Target, Immunity protein 22 from Janthinobacterium: MGAYGVDGAGRAAKDGEAVSVSDSVPIVHVFVCSGRFASREALQAYLAPTYTEDGDEVPSPFFLETGLTCYEPACFESAMLASPAPLAQLLDGVSYGDSWLAQACADAAAQGVLADTCVCVFAPNQLAHPQRSSLYYVGSYAYAGG

Starting antibody Fv, numbered sequentially along each chain: VH: QVQLQESGPGLVAPSQSLSITCTVSGFSLTSYHMNWVRQPPGKGLEWLGMIWRAGSTSYNSALKSRLSISKDNSKSQVFLKMNSLHTDDTARYYCARDDPDDIAYWGQGTTLTVSS VL: DIVLTQSPASLSASVGETVTITCRASGNAYNRLAWYQQKQGKSPQLLVYSASYLADGVPSRFSGSGSGTQYSLKINSLQPEDFGSYYCQHSGYKSYTFGGGTKLEIK

Predicted complex (target, then binder):
Amino acid sequence: MGAYGVDGAGRAAKDGEAVSVSDSVPIVHVFVCSGRFASREALQAYLAPTYTEDGDEVPSPFFLETGLTCYEPACFESAMLASPAPLAQLLDGVSYGDSWLAQACADAAAQGVLADTCVCVFAPNQLAHPQRSSLYYVGSYAYAGG
Amino acid sequence: QVQLQESGPGLVAPSQSLSITCTVSGFSLTSYHMNWVRQPPGKGLEWLGMIWRAGSTSYNSALKSRLSISKDNSKSQVFLKMNSLHTDDTARYYCARDDPDDIAYWGQGTTLTVSS
Amino acid sequence: DIVLTQSPASLSASVGETVTITCRASGNAYNRLAWYQQKQGKSPQLLVYSASYLADGVPSRFSGSGSGTQYSLKINSLQPEDFGSYYCQHSGYKSYTFGGGTKLEIK
Repeated sequence: MGAYGVDGAGRAAKDGEAVSVSDSVPIVHVFVCSGRFASREALQAYLAPTYTEDGDEVPSPFFLETGLTCYEPACFESAMLASPAPLAQLLDGVSYGDSWLAQACADAAAQGVLADTCVCVFAPNQLAHPQRSSLYYVGSYAYAGG
Repeated sequence: QVQLQESGPGLVAPSQSLSITCTVSGFSLTSYHMNWVRQPPGKGLEWLGMIWRAGSTSYNSALKSRLSISKDNSKSQVFLKMNSLHTDDTARYYCARDDPDDIAYWGQGTTLTVSS
Repeated sequence: DIVLTQSPASLSASVGETVTITCRASGNAYNRLAWYQQKQGKSPQLLVYSASYLADGVPSRFSGSGSGTQYSLKINSLQPEDFGSYYCQHSGYKSYTFGGGTKLEIK
């Protein structure tokens, strides 16, 4: 079981309780694309919601496409390279990689993936339909801390 | 409203080339990949190729040497060219919008007959 | 490239029956498999995407299932408007493939 995002245990003092975590195995969702984002800023504009002056969330394109329900930005990891490469190069140093990276890279290789961008979405983020992303959805993988 | 309309020559002689234009409306070609699919009379669907939103292309490996897909984003047009036509290239040709992992929007198709 | 083998190639059934059409992939399709209905003289229409999700507006009597190399489309309580041809389709990274089709005739 991996760790959840920054506010899991520290959820609002108003509640007075630590947020209990699910017994379910945490899942990472893996996406790739090539030639789509000219800069890190363009990628972030696609991924991250914005907020109105009153604090209301404006969903990002990624949020709307995948049905993101629990947004925790600290649990998004992304990488961009200058040119397309196998997924293993994009995921160098990814969180919890010992437990899931080999399978993700095998799946990507079997599908012929060469990409310059990847996005990994870790728990507690939840995607209702990751397959509806306009990014290439590689798969979802159980992962373990440590 | 998403619309796709194919326009082609109808009848072409063997060994000549095919050019078909797909004109789209209701969406931008910079936002979606586009597919070409054909169907010979009484037969199944055959994927021909796609052009990615950024302009790169992929083709059916069996037909790759004869196919070229291009587009003009400003005119909302996608183009299919096929060289060295044979009579078994007789088919209905469709363009279709790629909504990743599915092809939800299809044109009506245009018929090509390859005959002497 | 993934090769898709559909079976049966043709099928006759009565209104109200349940039918199942299968699609076998030559390698793992990673649930990137869609189903289409095509009525005579019309363009294909998407029924199922990502192996098991119904497209908008598709009646709930349709369902998709499967994983790996084995996929199925099930039609419960067959209606007269369900006759036509059915195709599975794999959406690979740079290559798409259609199955050979199944012609469904209503008795």

All structures and binding outcomes here are computed predictions, not laboratory measurements.

## Round 1

Problem: Briefly, what does light Ala29Ile do to predicted binding?

Solution: It impairs it severely. Alanine makes no stable target contact, yet with isoleucine the antibody cannot be placed reliably. The bulkier side chain may disturb CDR-L1. The starting design remains the incumbent.

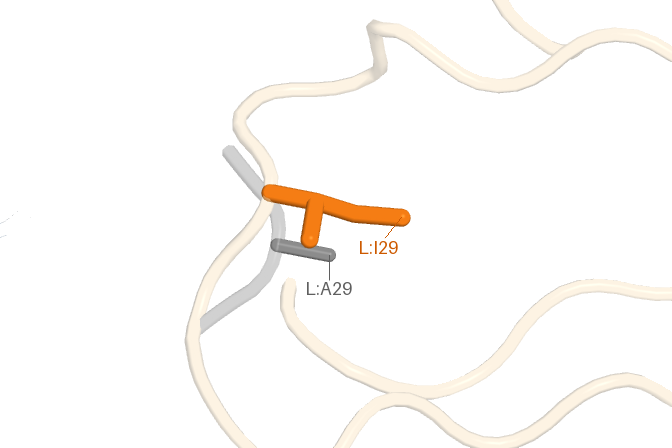
Light Ala29Ile, with the old side chain gray and the new orange; target residues, otherwise blue, are too distant to appear. These views use one predicted model apiece and draw its polar contacts as dashes; the description keeps to bonds found in a majority of the models.

## Round 2

Problem: Does the light Ser50Leu variant lose predicted affinity?

Solution: Yes, a great deal. This CDR-L2 serine rests against target Gln131, and leucine leaves no convincing complex, suggesting that space here is tight.

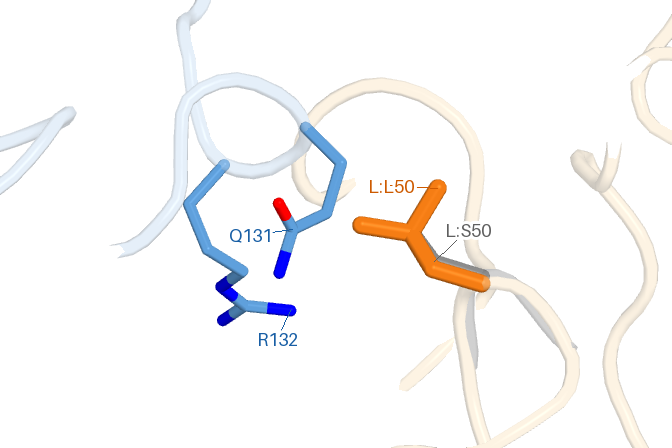
Light Ser50Leu, overlaid on the earlier pose, with target Gln131 and Arg132.

## Round 3

Problem: Would light Ser91Lys be expected to bind better or worse than the incumbent?

Solution: Better, and it is carried forward. Both side chains, in CDR-L3, only graze target Tyr136. Elsewhere, heavy Ala54 meets target Gly35, while light Arg32 loses its hydrogen bond to the target Tyr137 backbone. These contacts do not clearly explain the gain.

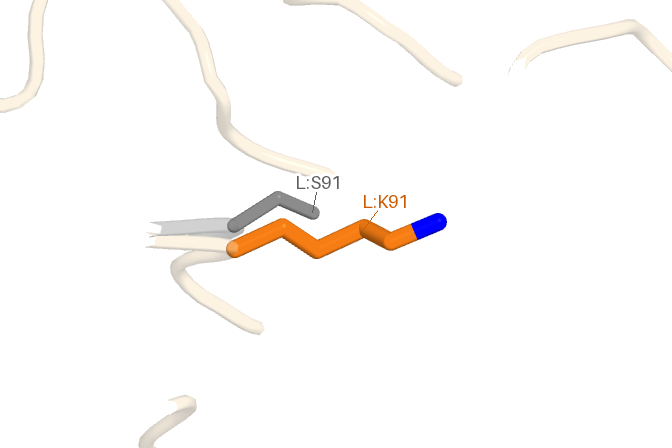
Light Ser91Lys, with no target residue near enough to draw.

## Round 4

Problem: How do heavy Arg53Pro and Asp102Lys, with light Tyr30Ala and Tyr93Trp, affect predicted binding?

Solution: They impair it greatly, and no dependable pose emerges. In the incumbent, heavy Arg53 touches target Arg36, heavy Asp102 has no lasting contact, and both light tyrosines cover patches of the target. Losing the light Tyr30 ring is a plausible cause, but no mutation is isolated.

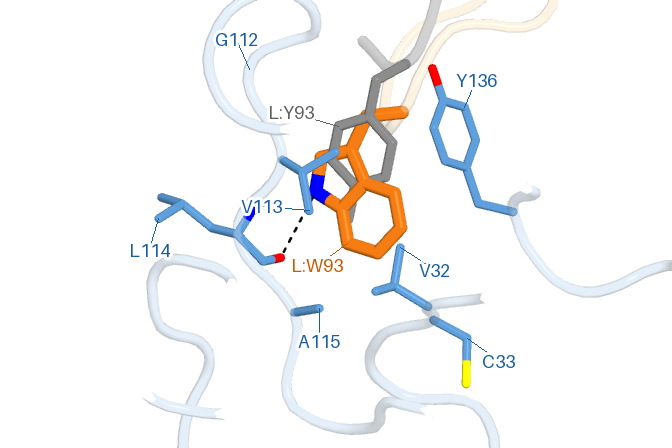
Light Tyr93Trp with target residues including Val113, Leu114 and Tyr136.

## Round 5

Problem: Does light Asn31Asp cost predicted affinity?

Solution: Yes, heavily. Neither residue at this CDR-L1 position holds a target contact. Heavy Ala54 parts from target Gly35, but that hardly explains so large a drop.

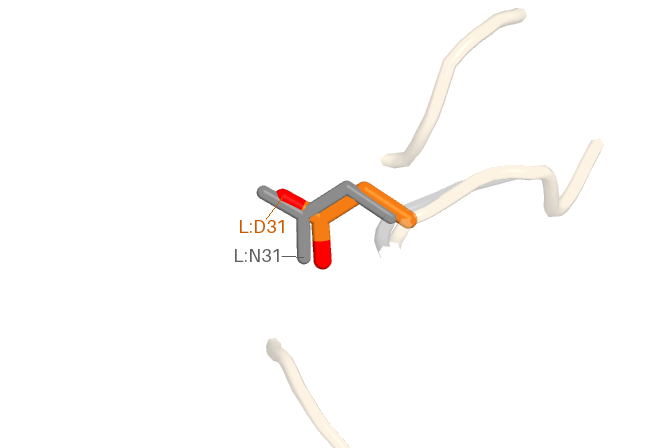
Light Asn31Asp, with no target residue in drawing range.

## Round 6

Problem: Is heavy Arg53Val predicted to bind better or worse than the incumbent?

Solution: Worse. Valine keeps this CDR-H2 position against target Arg36 and removes a close pairing of positive charges. The pose shifts, heavy Trp52 reaches target Ser34, and heavy Ala54 forms a backbone hydrogen bond with target Gly35. These changes look favorable, leaving the loss unexplained.

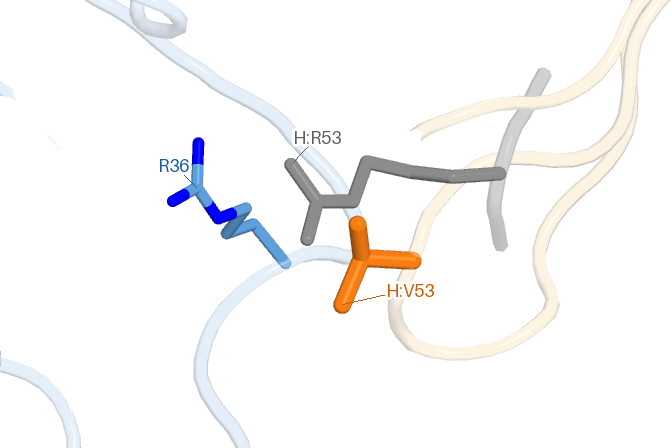
Heavy Arg53Val beside target Arg36.

## Round 7

Problem: What does light Tyr30Gln do to modelled binding?

Solution: It weakens it sharply. The CDR-L1 tyrosine lies across the target's helical Asp107, Ala110 and Gln111, whereas glutamine yields no trustworthy complex. A flexible amide probably cannot replace the ring's broad surface.

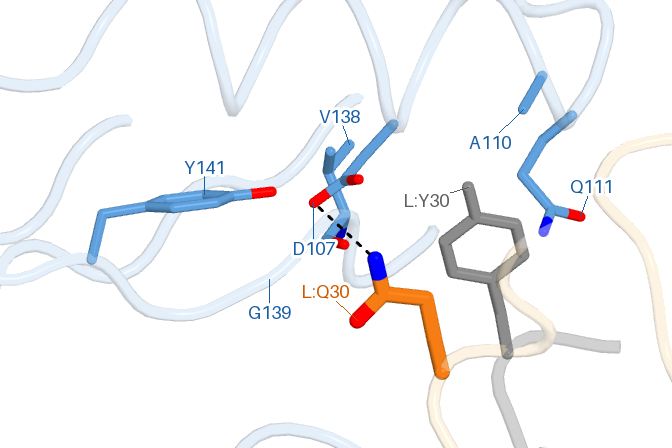
Light Tyr30Gln with target residues including Asp107, Ala110 and Gln111.

## Round 8

Problem: Does the light Arg32Lys variant lose computed affinity?

Solution: No, it gains, and becomes the incumbent. Like arginine, this CDR-L1 lysine leans on target Tyr136, but it trades a hydrogen bond with that residue for one to the target Tyr137 backbone. Its compact amine may suit that site better.

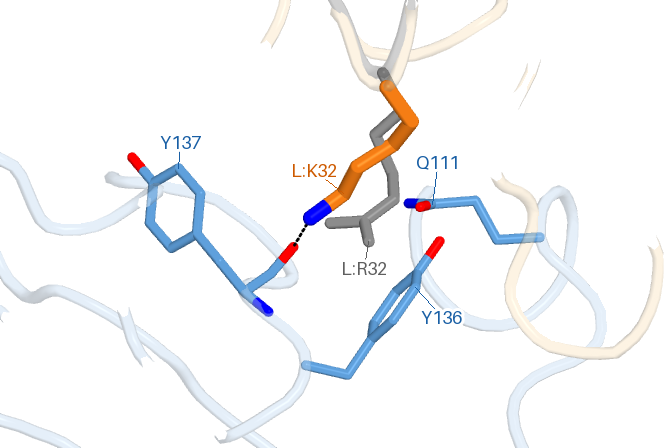
Light Arg32Lys with target Gln111, Tyr136 and Tyr137.

## Round 9

Problem: Would heavy Arg53Phe and Pro100Ala, with light Tyr53Asp and Asp56Asn, give better or worse predicted binding?

Solution: Far worse than the incumbent. The heavy positions still touch target Arg36 and Ser34's neighbourhood gains a contact, as heavy Trp52 settles on target Ser34; heavy Ala100 keeps proline's contact with target Ser134. Light 53 exchanges packing on target Gln131 for a hydrogen bond, and light 56 loses a faint contact with target Arg132. Nothing here identifies the cause.

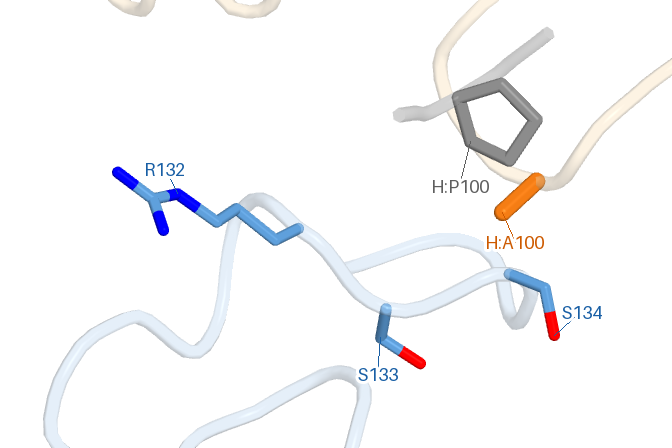
Heavy Pro100Ala with target Arg132, Ser133 and Ser134.

## Round 10

Problem: In brief, how does light Lys94Asn affect predicted binding?

Solution: It has essentially no effect, so the incumbent stays. The CDR-L3 lysine skims target Gly112 and Leu114, while asparagine hydrogen-bonds to the Gly112 backbone. That bond may merely replace one with water.

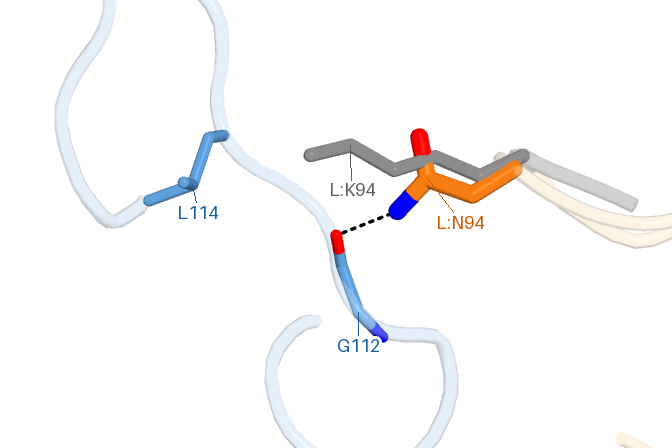
Light Lys94Asn with target Gly112 and Leu114.

## Round 11

Problem: Does combining heavy Pro100Tyr with light Lys32Arg, Lys91Ser and Lys94Thr lower expected affinity?

Solution: Yes. Heavy 100 still meets target Ser134, light 91 still grazes target Tyr136, and light 94 loses its marginal contacts. Light 32 bonds to target Tyr136 again instead of the Tyr137 backbone. Undoing two earlier gains probably contributes, though the effects cannot be separated.

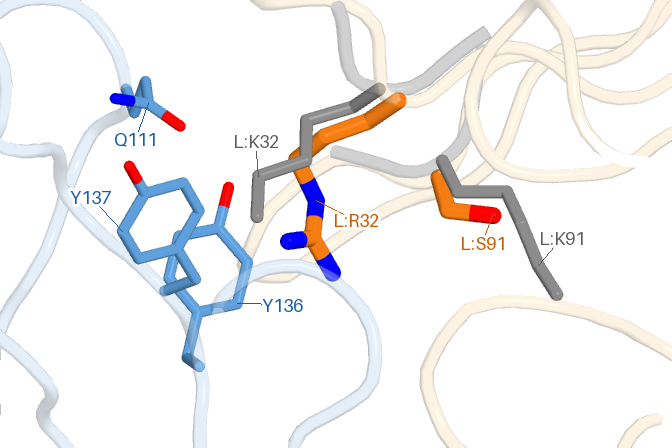
Light Lys32Arg and Lys91Ser with target Gln111, Tyr136 and Tyr137.

## Round 12

Problem: Would light Asn31Asp, on the current incumbent, be predicted to bind better or worse?

Solution: Neither; it is about the same and is not kept. Again, neither residue engages the target steadily. Only light Arg32Lys distinguishes this background from round 5, so tolerance may depend on that neighbor.

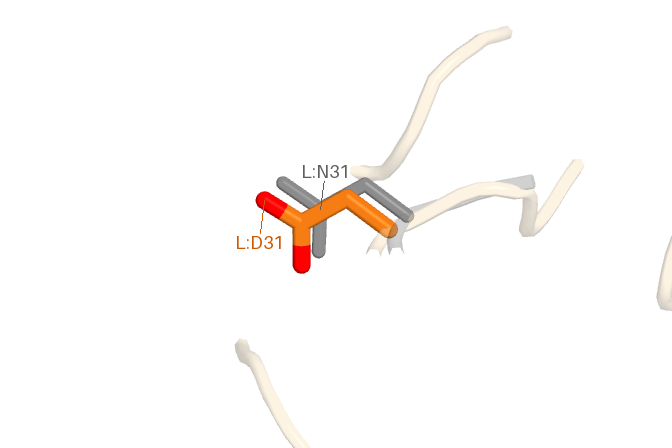
Light Asn31Asp, with no target residue close enough to show.

## Round 13

Problem: What do heavy Ala104Glu and light Tyr53Asp, Tyr93Trp and Lys94Glu together do to predicted binding?

Solution: They improve it, and all are kept. Light Trp93 preserves tyrosine's packing on target Val113, Leu114 and Tyr136 and its hydrogen bond to the Leu114 backbone. The larger residue also reaches target Val32, Cys33, Ser34, Gly112 and Ala115, and its backbone bonds to Tyr136. Light Asp53 stays against target Gln131, adding a hydrogen bond there and a salt bridge to target Arg132.

The pose shifts, and light Ser50 bonds to the target Gln131 backbone. Light Glu94 only brushes target Gly112, and heavy 104 still lacks stable contact. Light Trp93 and Asp53 seem the likeliest contributors, but neither is tested alone, and each also appears in a losing combination.

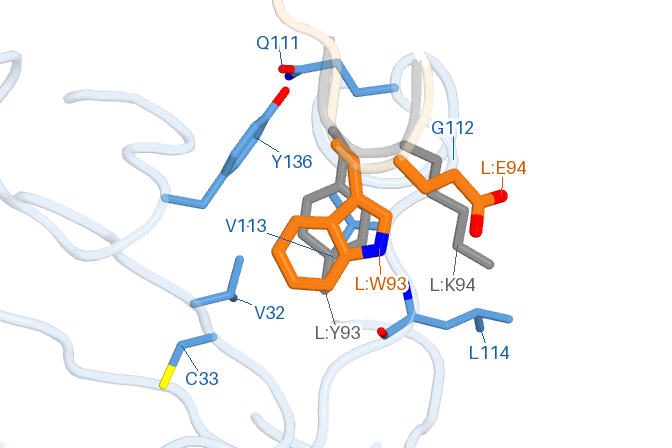
Light Tyr93Trp and Lys94Glu with target residues including Val32, Gly112, Leu114 and Tyr136.

## Round 14

Problem: Does the heavy Ala54Val variant lose predicted affinity?

Solution: Yes, so alanine stays. Both CDR-H2 residues sit against target Gly35. Heavy Trp52 gains contact with target Ser34, and light Tyr49 hydrogen-bonds to target Arg132, so the contacts do not explain the loss. Branched valine may fit less comfortably.

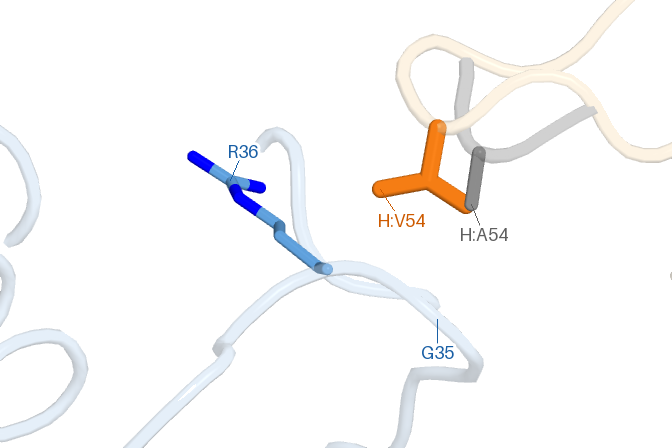
Heavy Ala54Val with target Gly35 and Arg36.

## The resulting design

The best design, from round 13, is predicted to bind far better than the start: VH: QVQLQESGPGLVAPSQSLSITCTVSGFSLTSYHMNWVRQPPGKGLEWLGMIWRAGSTSYNSALKSRLSISKDNSKSQVFLKMNSLHTDDTARYYCARDDPDDIEYWGQGTTLTVSS VL: DIVLTQSPASLSASVGETVTITCRASGNAYNKLAWYQQKQGKSPQLLVYSASDLADGVPSRFSGSGSGTQYSLKINSLQPEDFGSYYCQHKGWESYTFGGGTKLEIK

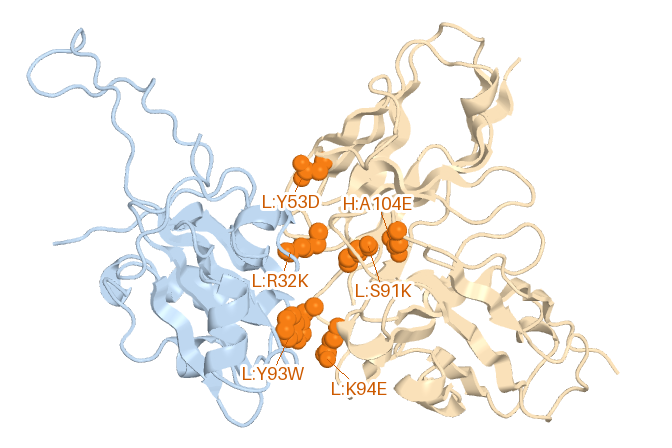
The final complex, with the target pale blue, the binder pale orange and side chains that differ from the start as orange spheres.

The predictions favor an interface carried mainly by the light chain. It offers an aromatic ring at 30 against the target helix bearing Asp107, Ala110 and Gln111, and lysine at 32 beside target Tyr136 and Tyr137. Lysine at light 91 helps for unclear reasons. As part of a combination, the predictions also favor tryptophan at light 93 on the largely nonpolar patch around target Leu114, and aspartate at light 53 facing target Gln131 and Arg132.

They disfavor extra bulk at light 29, light 50 and heavy 54, removing the light Tyr30 ring, and replacing heavy Arg53, despite its closeness to the like-charged target Arg36.